User: My target is a DUF1330 domain-containing protein from Paenibacillaceae, possibly just one domain of it.

Target sequence: MNAYALMVEYRIEEEARADYLALIGRLAEGGVPVSLYEGTDQPNLFVEIWPAASEEEARACQEERLSERSPWVGIGGMVAGGRSRIHAWTFKPSLGRRPLA

Starting nanobody: QVQLVESGGGSVQAGGSLRLSCAASGTTSSIDQVGWFRQAPGKEREGVAALILIVGYRYYADSVKGRFTVSLDNAKNTVYLQMNSLKPEDTALYYCAAFEFGPGSDSPGGYTDYWGQGTQVTVSA

Predicted starting complex, target first:
Amino acid sequence: MNAYALMVEYRIEEEARADYLALIGRLAEGGVPVSLYEGTDQPNLFVEIWPAASEEEARACQEERLSERSPWVGIGGMVAGGRSRIHAWTFKPSLGRRPLA
Amino acid sequence: QVQLVESGGGSVQAGGSLRLSCAASGTTSSIDQVGWFRQAPGKEREGVAALILIVGYRYYADSVKGRFTVSLDNAKNTVYLQMNSLKPEDTALYYCAAFEFGPGSDSPGGYTDYWGQGTQVTVSA
């Protein structure tokens, strides 16, 4: 049951794609709770969804995910246009219900 | 479980070189990424260079590209940072860090981190 989420969006340099996917595959094998999506019409545009139980947890996740003192700085080196082109937002449930389906 | 000890810091004139070493001991087989970070007075700690071990990818901050090189000696469990063409703005306390991803982590980002105590680098004009 997801109440809140952190969304992180960026485009990966074509030449870094293979290394990026290998890294993300390693994270998936380790059970990191991030969900990854790629644009259907925009190759190399990726979106991470991190679940959070509260707004405070989502914001803490955002701070950690974007921290320059964390291992995530390595993904920043793969991002087209550099780390400044990583965009992140926190989200809350809308309509007061989960899920609509 | 992992201990990291940095060495090789010191004082040098601008344009000079230094090589930092980070000796790792303990249970190092689960480490996914190693790297160098620095913290200048009054600033937050920032990533300088990293080696993502599973893919061999080397990351460098824009401010050090072409001047710094990260490398690993597996036989010695030691990570190096070769710093050339040093500038006064490179002055900082340099830390070695190791990262382990996975479900056993206590971090909200899904990783466990290990840090050394830091080694000072001072570059005079």

What is the site like?

Advisor: It is mostly helical, with adjoining loops, and mixes hydrophobic and charged side chains. All structures and binding outcomes here are computational estimates, and none has been measured. Numbering runs sequentially along each chain, without an antibody scheme.

User: The first trial is G102N in the nanobody's CDR3. Would ordering it give me a better binder?

Advisor: The starting design has no reliable placement on the target, so its contacts are unknown. No, the prediction is a worse binder. It too is unplaced, leaving the loss unexplained.

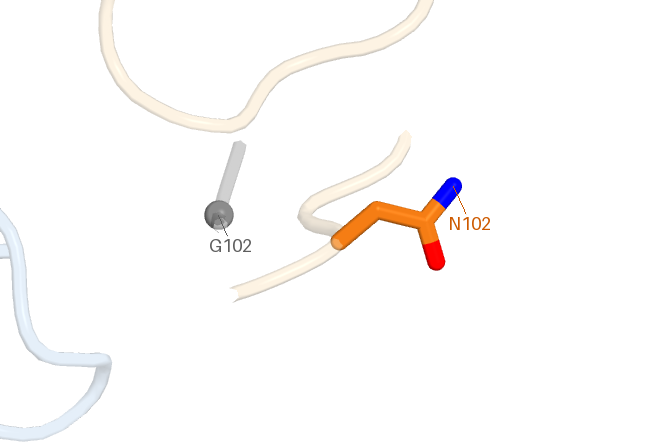
G102N, with the old binder overlaid on the new pose; close-ups show old side chains gray, new ones orange and target residues blue, though none is near enough here. Each close-up shows one of several predicted models, with close polar atoms joined by dashes; the text follows the consensus of the predictions, so the two can differ.

User: Are F99S and G102R, both in CDR3, a downgrade?

Advisor: Yes, a predicted downgrade. The pair removes an aromatic ring and adds a positive charge, but no dependable contacts show which matters.

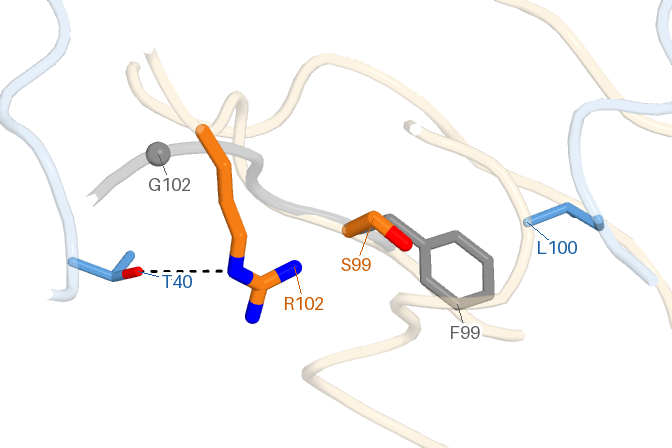
F99S and G102R near target T40 and L100, old binder overlaid on the new pose.

User: Does binding get worse or better with D32K and Q33F in CDR1, plus I52L in CDR2?

Advisor: Worse, most likely. The placement stays uncertain, and no single edit can be blamed.

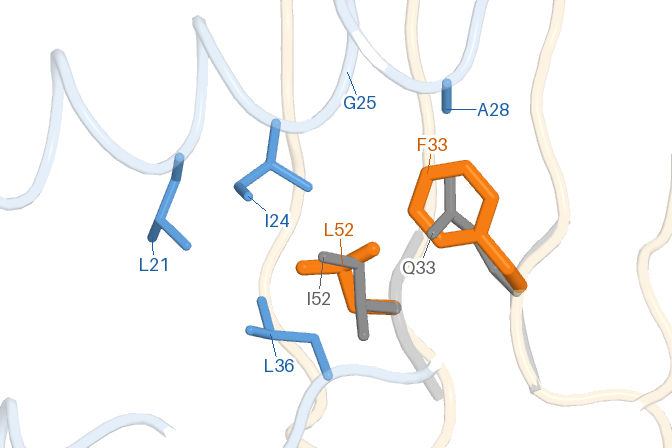
Q33F and I52L near target L21, I24 and L36, old binder overlaid on the new pose.

User: Would F99M give me a better binder?

Advisor: No, a worse one is predicted. Methionine keeps the position hydrophobic without the ring, but the model offers no trustworthy contacts to explain the result.

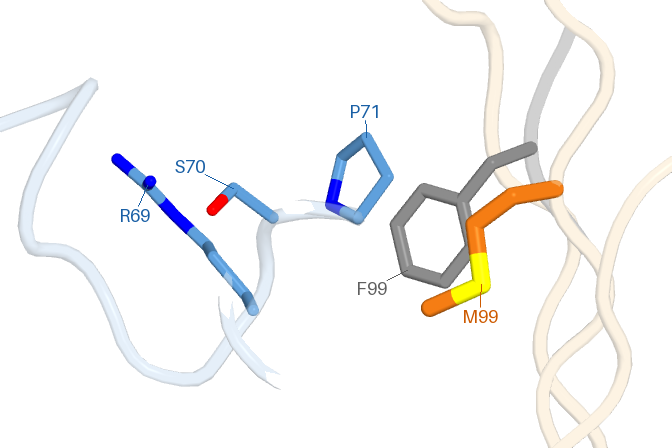
F99M beside target R69, S70 and P71.

User: Should I consider I52N with F101K a downgrade?

Advisor: Yes, by prediction. Both edits make hydrophobic side chains polar, perhaps removing useful surface, though this variant is also unplaced.

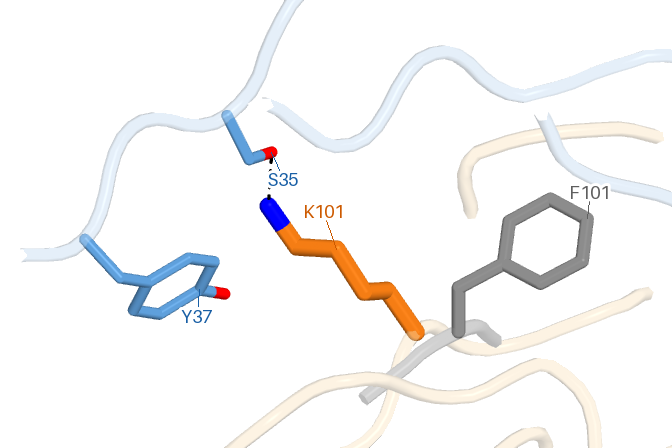
F101K near target S35 and Y37, old binder overlaid on the new pose.

User: Is binding worse or better with Y111S in CDR3?

Advisor: Worse, the model suggests. A large ring is gone, but without a settled position the cause is unclear. The starting sequence remains the working design.

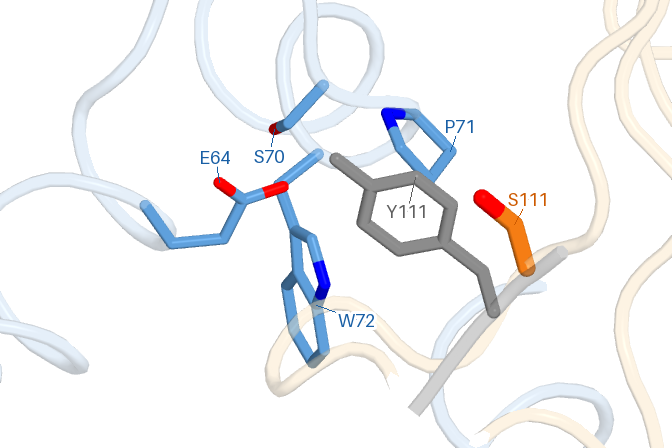
Y111S beside target E64, S70, P71 and W72.

User: Would ordering Q33F with S105A, in CDR3, give me a better binder?

Advisor: Both replace polar residues whose contacts are unknown. Yes, a far better binder is predicted, and it becomes the working design. The nanobody now docks convincingly, with F33 against target L23 and P71, and A105 against target V32.

Matching nonpolar surfaces probably helps. Neither edit earns the credit alone, and Q33F also appeared in an earlier losing combination.

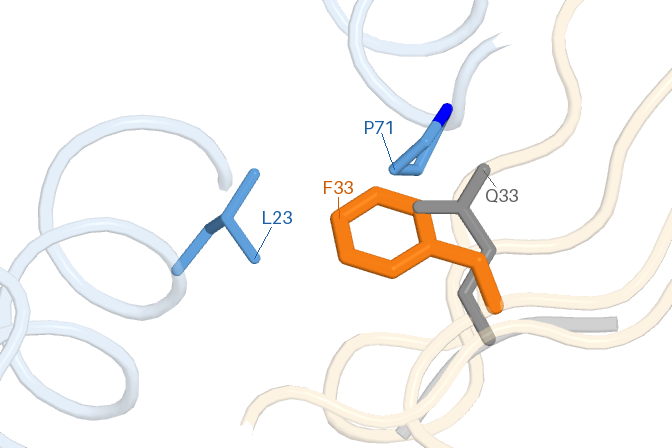
Q33F beside target L23 and P71.

User: Are D32W and D106N a downgrade from that?

Advisor: Binder D32 forms a salt bridge with target R26, while D106 in CDR3 only grazes target P33. Yes, a computed downgrade.

N106 still grazes P33, and W32 reaches target L23 and P71, but the nanobody shifts. Besides the salt bridge, it loses F101's contact with target P71, A105's with V32 and Y111's with S70. The bulky tryptophan may displace CDR3.

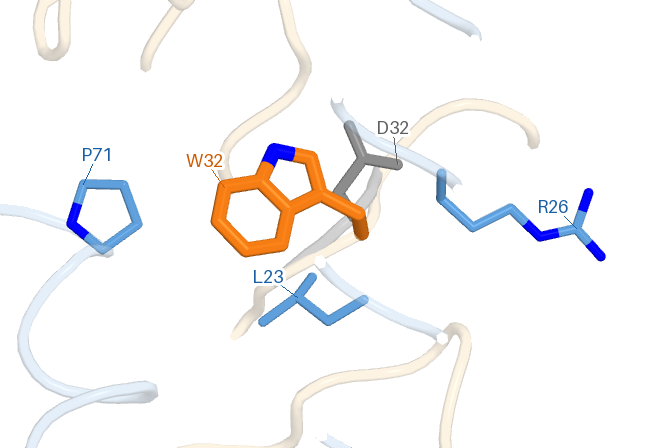
D32W beside target L23, R26 and P71.

User: Does binding get worse or better with F33Y, D106Q and Y111G?

Advisor: F33 rests on target L23 and P71, D106 skims P33, and Y111 covers S70 and P71. Much worse, most likely, with no credible docking left. Losing Y111's ring or adding a hydroxyl beside a nonpolar patch could each contribute.

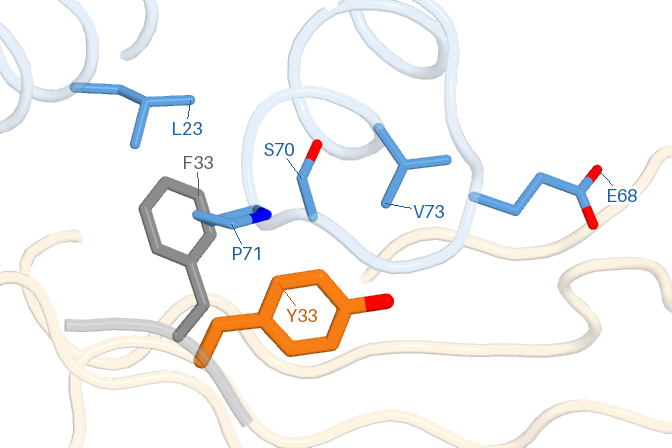
F33Y beside target L23, S70 and P71.

User: Would D32Y, F33M and F101T give me a better binder?

Advisor: D32 pairs with target R26, F33 meets L23 and P71, and F101 nestles among L27, V32, P71 and W72. No, a far worse binder is expected. The placement becomes unreliable, plausibly because both phenylalanines leave that hydrophobic patch.

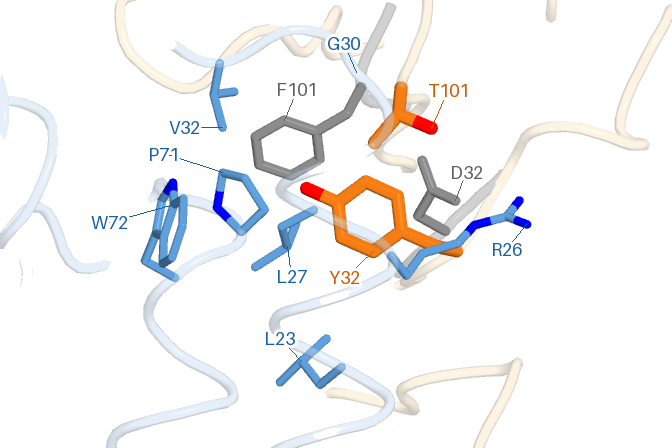
F101T and D32Y near target R26, L27, V32 and W72.

User: Is Y111Q alone a downgrade?

Advisor: The tyrosine lies on target S70 and P71. Yes, a large predicted downgrade. This single edit is enough to unsettle the docking. Aromatic rings stack well against proline, and glutamine probably cannot supply that broad face.

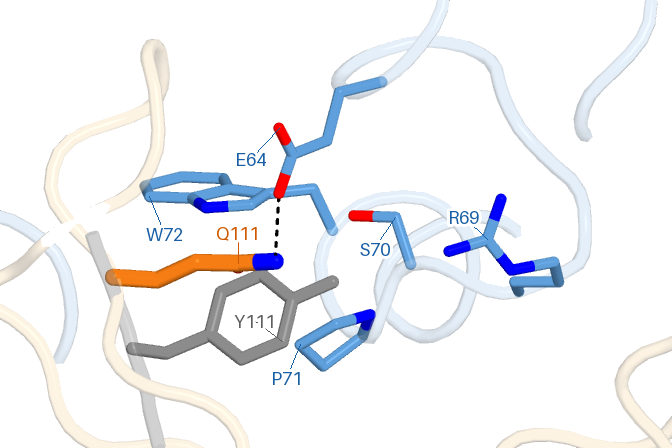
Y111Q beside target E64, S70 and P71.

User: Is binding worse or better with Y59K, F99Y and Y111Q?

Advisor: Y59 in CDR2 leans on target V73, G74 and G77, while F99 and Y111 share S70 and P71. Far worse, in the prediction, and again without a dependable position. Y111Q does that alone, so we learn little about the other edits.

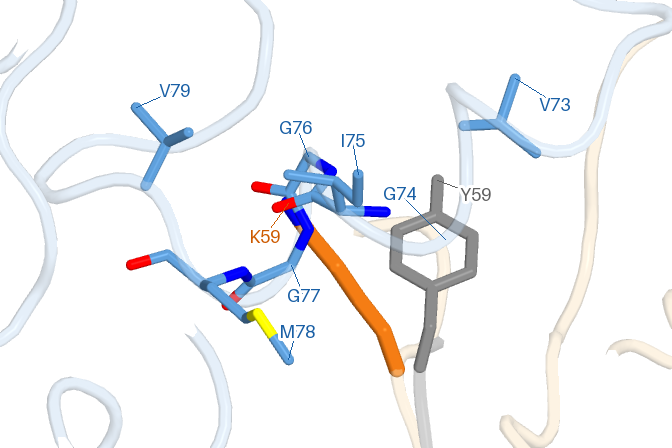
Y59K near target V73, G74 and G77, variant overlaid on the earlier pose.

User: Would ordering D106L give me a better binder?

Advisor: D106 makes only glancing contact with target P33. No, it is modelled as far worse, and the docking is no longer credible. So slight a contact doesn't explain that, though the aspartate might help shape CDR3.

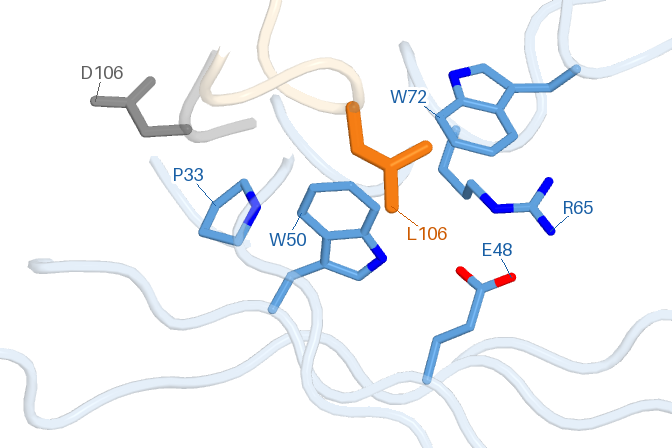
D106L near target P33, W50 and R65, variant overlaid on the earlier pose.

User: Should Y59S, E100Q and P108V count as a downgrade?

Advisor: Y59 lies against target V73, G74 and G77. In CDR3, E100 has no lasting contact, while P108 sits among target W50, C61, E64, R65 and W72, with a backbone hydrogen bond to W72. No, a large predicted upgrade, and the new working design.

S59 hydrogen-bonds to the backbone of target G74 and G77, V108 keeps proline's contacts, and Q100 stays clear. In the framework, F37 gains contact with target E68, G47's backbone bonds to E68 and R83, and E46 no longer sits near the like-charged E68. Binder D32's salt bridge and Y57's hydrogen bond to target G77 disappear.

A small serine may let the nanobody settle closer to the exposed glycine backbone, but no edit is isolated.

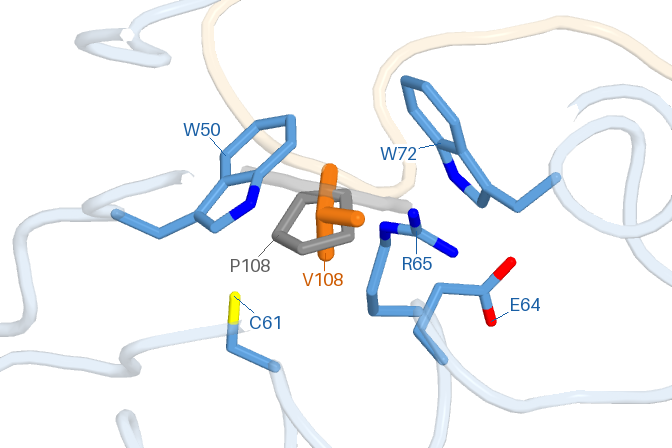
P108V among target W50, C61, E64, R65 and W72.

User: Does binding get worse or better with G102P?

Advisor: G102 only brushes target G30. Better, most likely, so the proline is carried forward. It brushes G30 just as lightly, so contacts don't account for the gain. Proline may stiffen CDR3 in a useful shape.

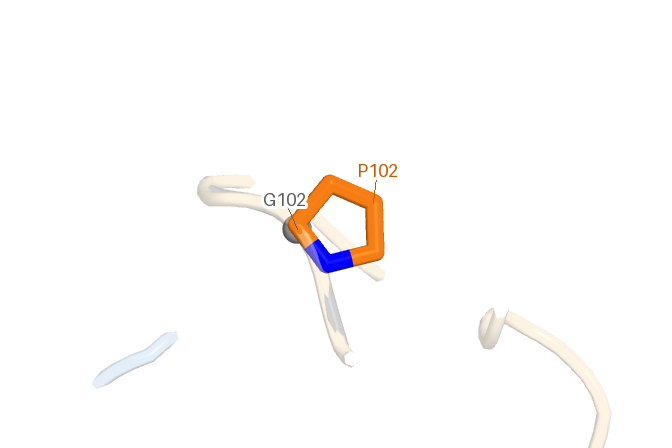
G102P, with no target residue near enough to draw.

User: Would D106G with V108G give me a better binder?

Advisor: D106 skims target G31 and P33, and V108 fills the pocket by W50 and W72. No, a far worse one is predicted.

G106 still skims G31, but G108 makes no lasting contact. Binder I52 also loses target M78, and A105 loses its backbone hydrogen bond to V32. An emptied pocket and a floppier loop are likely causes.

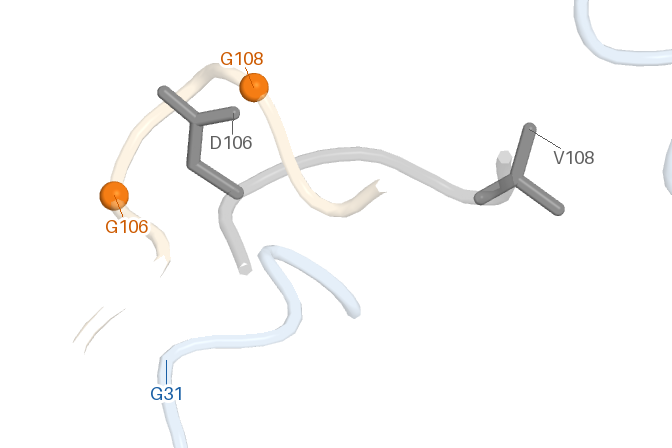
V108G and D106G near target G31, old binder overlaid on the new pose.

User: Are F33K, D106S and Y111F a downgrade?

Advisor: F33 touches target L23 and P71, and D106 grazes G31 and P33. Y111 now hydrogen-bonds to E64 while lying on E64, S70 and P71. Yes, a large computed downgrade, with no reliable placement. Lysine suits a hydrophobic patch poorly and phenylalanine lacks tyrosine's hydroxyl, but their effects can't be separated.

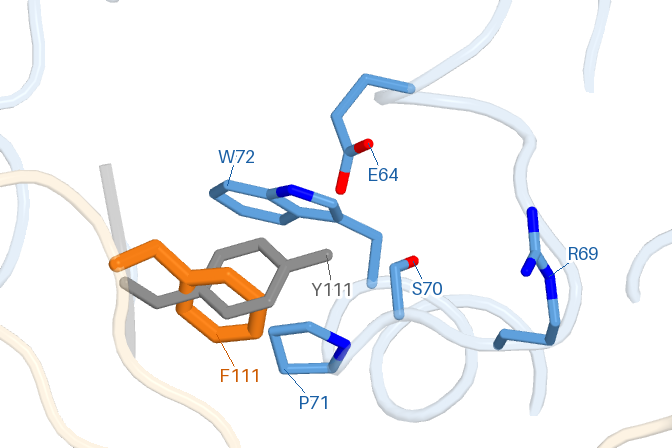
Y111F near target E64, S70 and P71, variant overlaid on the earlier pose.

User: Is binding worse or better with F99L, G104I and Y111R?

Advisor: F99 and Y111 cover target S70 and P71, Y111 bonds to E64, and G104 in CDR3 makes a backbone hydrogen bond with target G30. Far worse, most likely, and the docking turns uncertain. Both rings leave P71, and isoleucine may crowd a tight backbone approach.

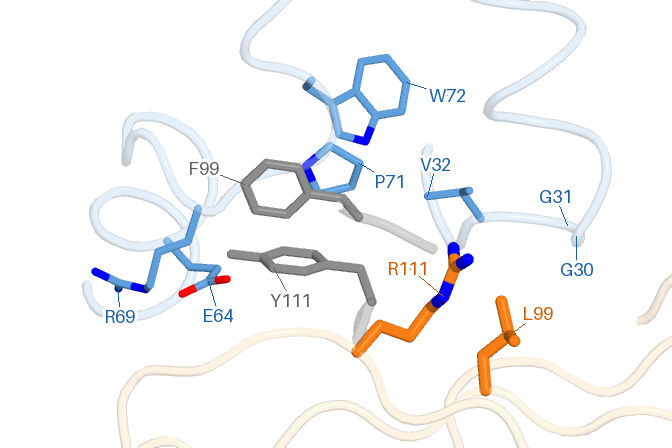
Y111R and F99L near target G30, E64, P71 and W72.

User: Which design is best overall?

Advisor: The one carrying Q33F, Y59S, E100Q, G102P, S105A and P108V. It is predicted to bind far better than the start, with a confidently modelled interface.

Final sequence: QVQLVESGGGSVQAGGSLRLSCAASGTTSSIDFVGWFRQAPGKEREGVAALILIVGYRSYADSVKGRFTVSLDNAKNTVYLQMNSLKPEDTALYYCAAFQFPPGADSVGGYTDYWGQGTQVTVSA

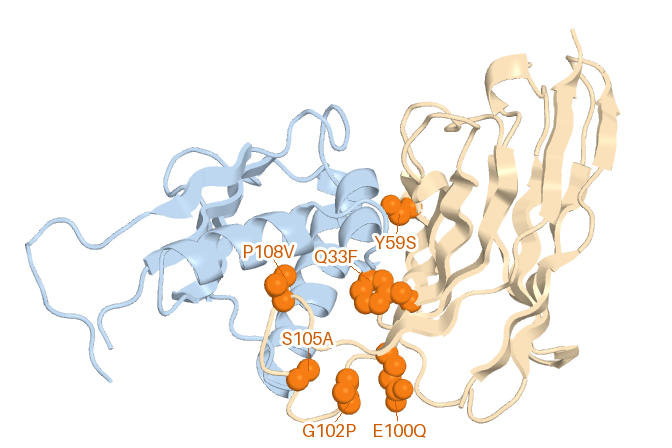
The final complex, with the target pale blue, the binder pale orange and changed side chains as orange spheres.

User: What does this target want from a binder?

Advisor: The predictions favor aromatic rings around target P71, supplied by binder F33, F99, F101 and Y111. Y111 has the clearest single-edit support and also bonds to target E64. They favor a compact hydrophobic residue at binder 108, in the pocket by target W50 and W72.

In CDR2, nonpolar I52, I54 and V55 cover target L23, Y57 meets M78, and a small hydroxyl at 59 reaches the backbone of G74 and G77. Small residues at binder 104 and 105 accompany backbone pairing with target G30 and V32, with proline favored at 102. Framework F37, R45 and W115 rest against target R69.

The predictions argue against removing those rings, emptying the pocket or adding bulk at binder 32, though most of that evidence comes from combined edits. They also favor keeping binder D106, since every variant replacing it fares worse despite its slight contact.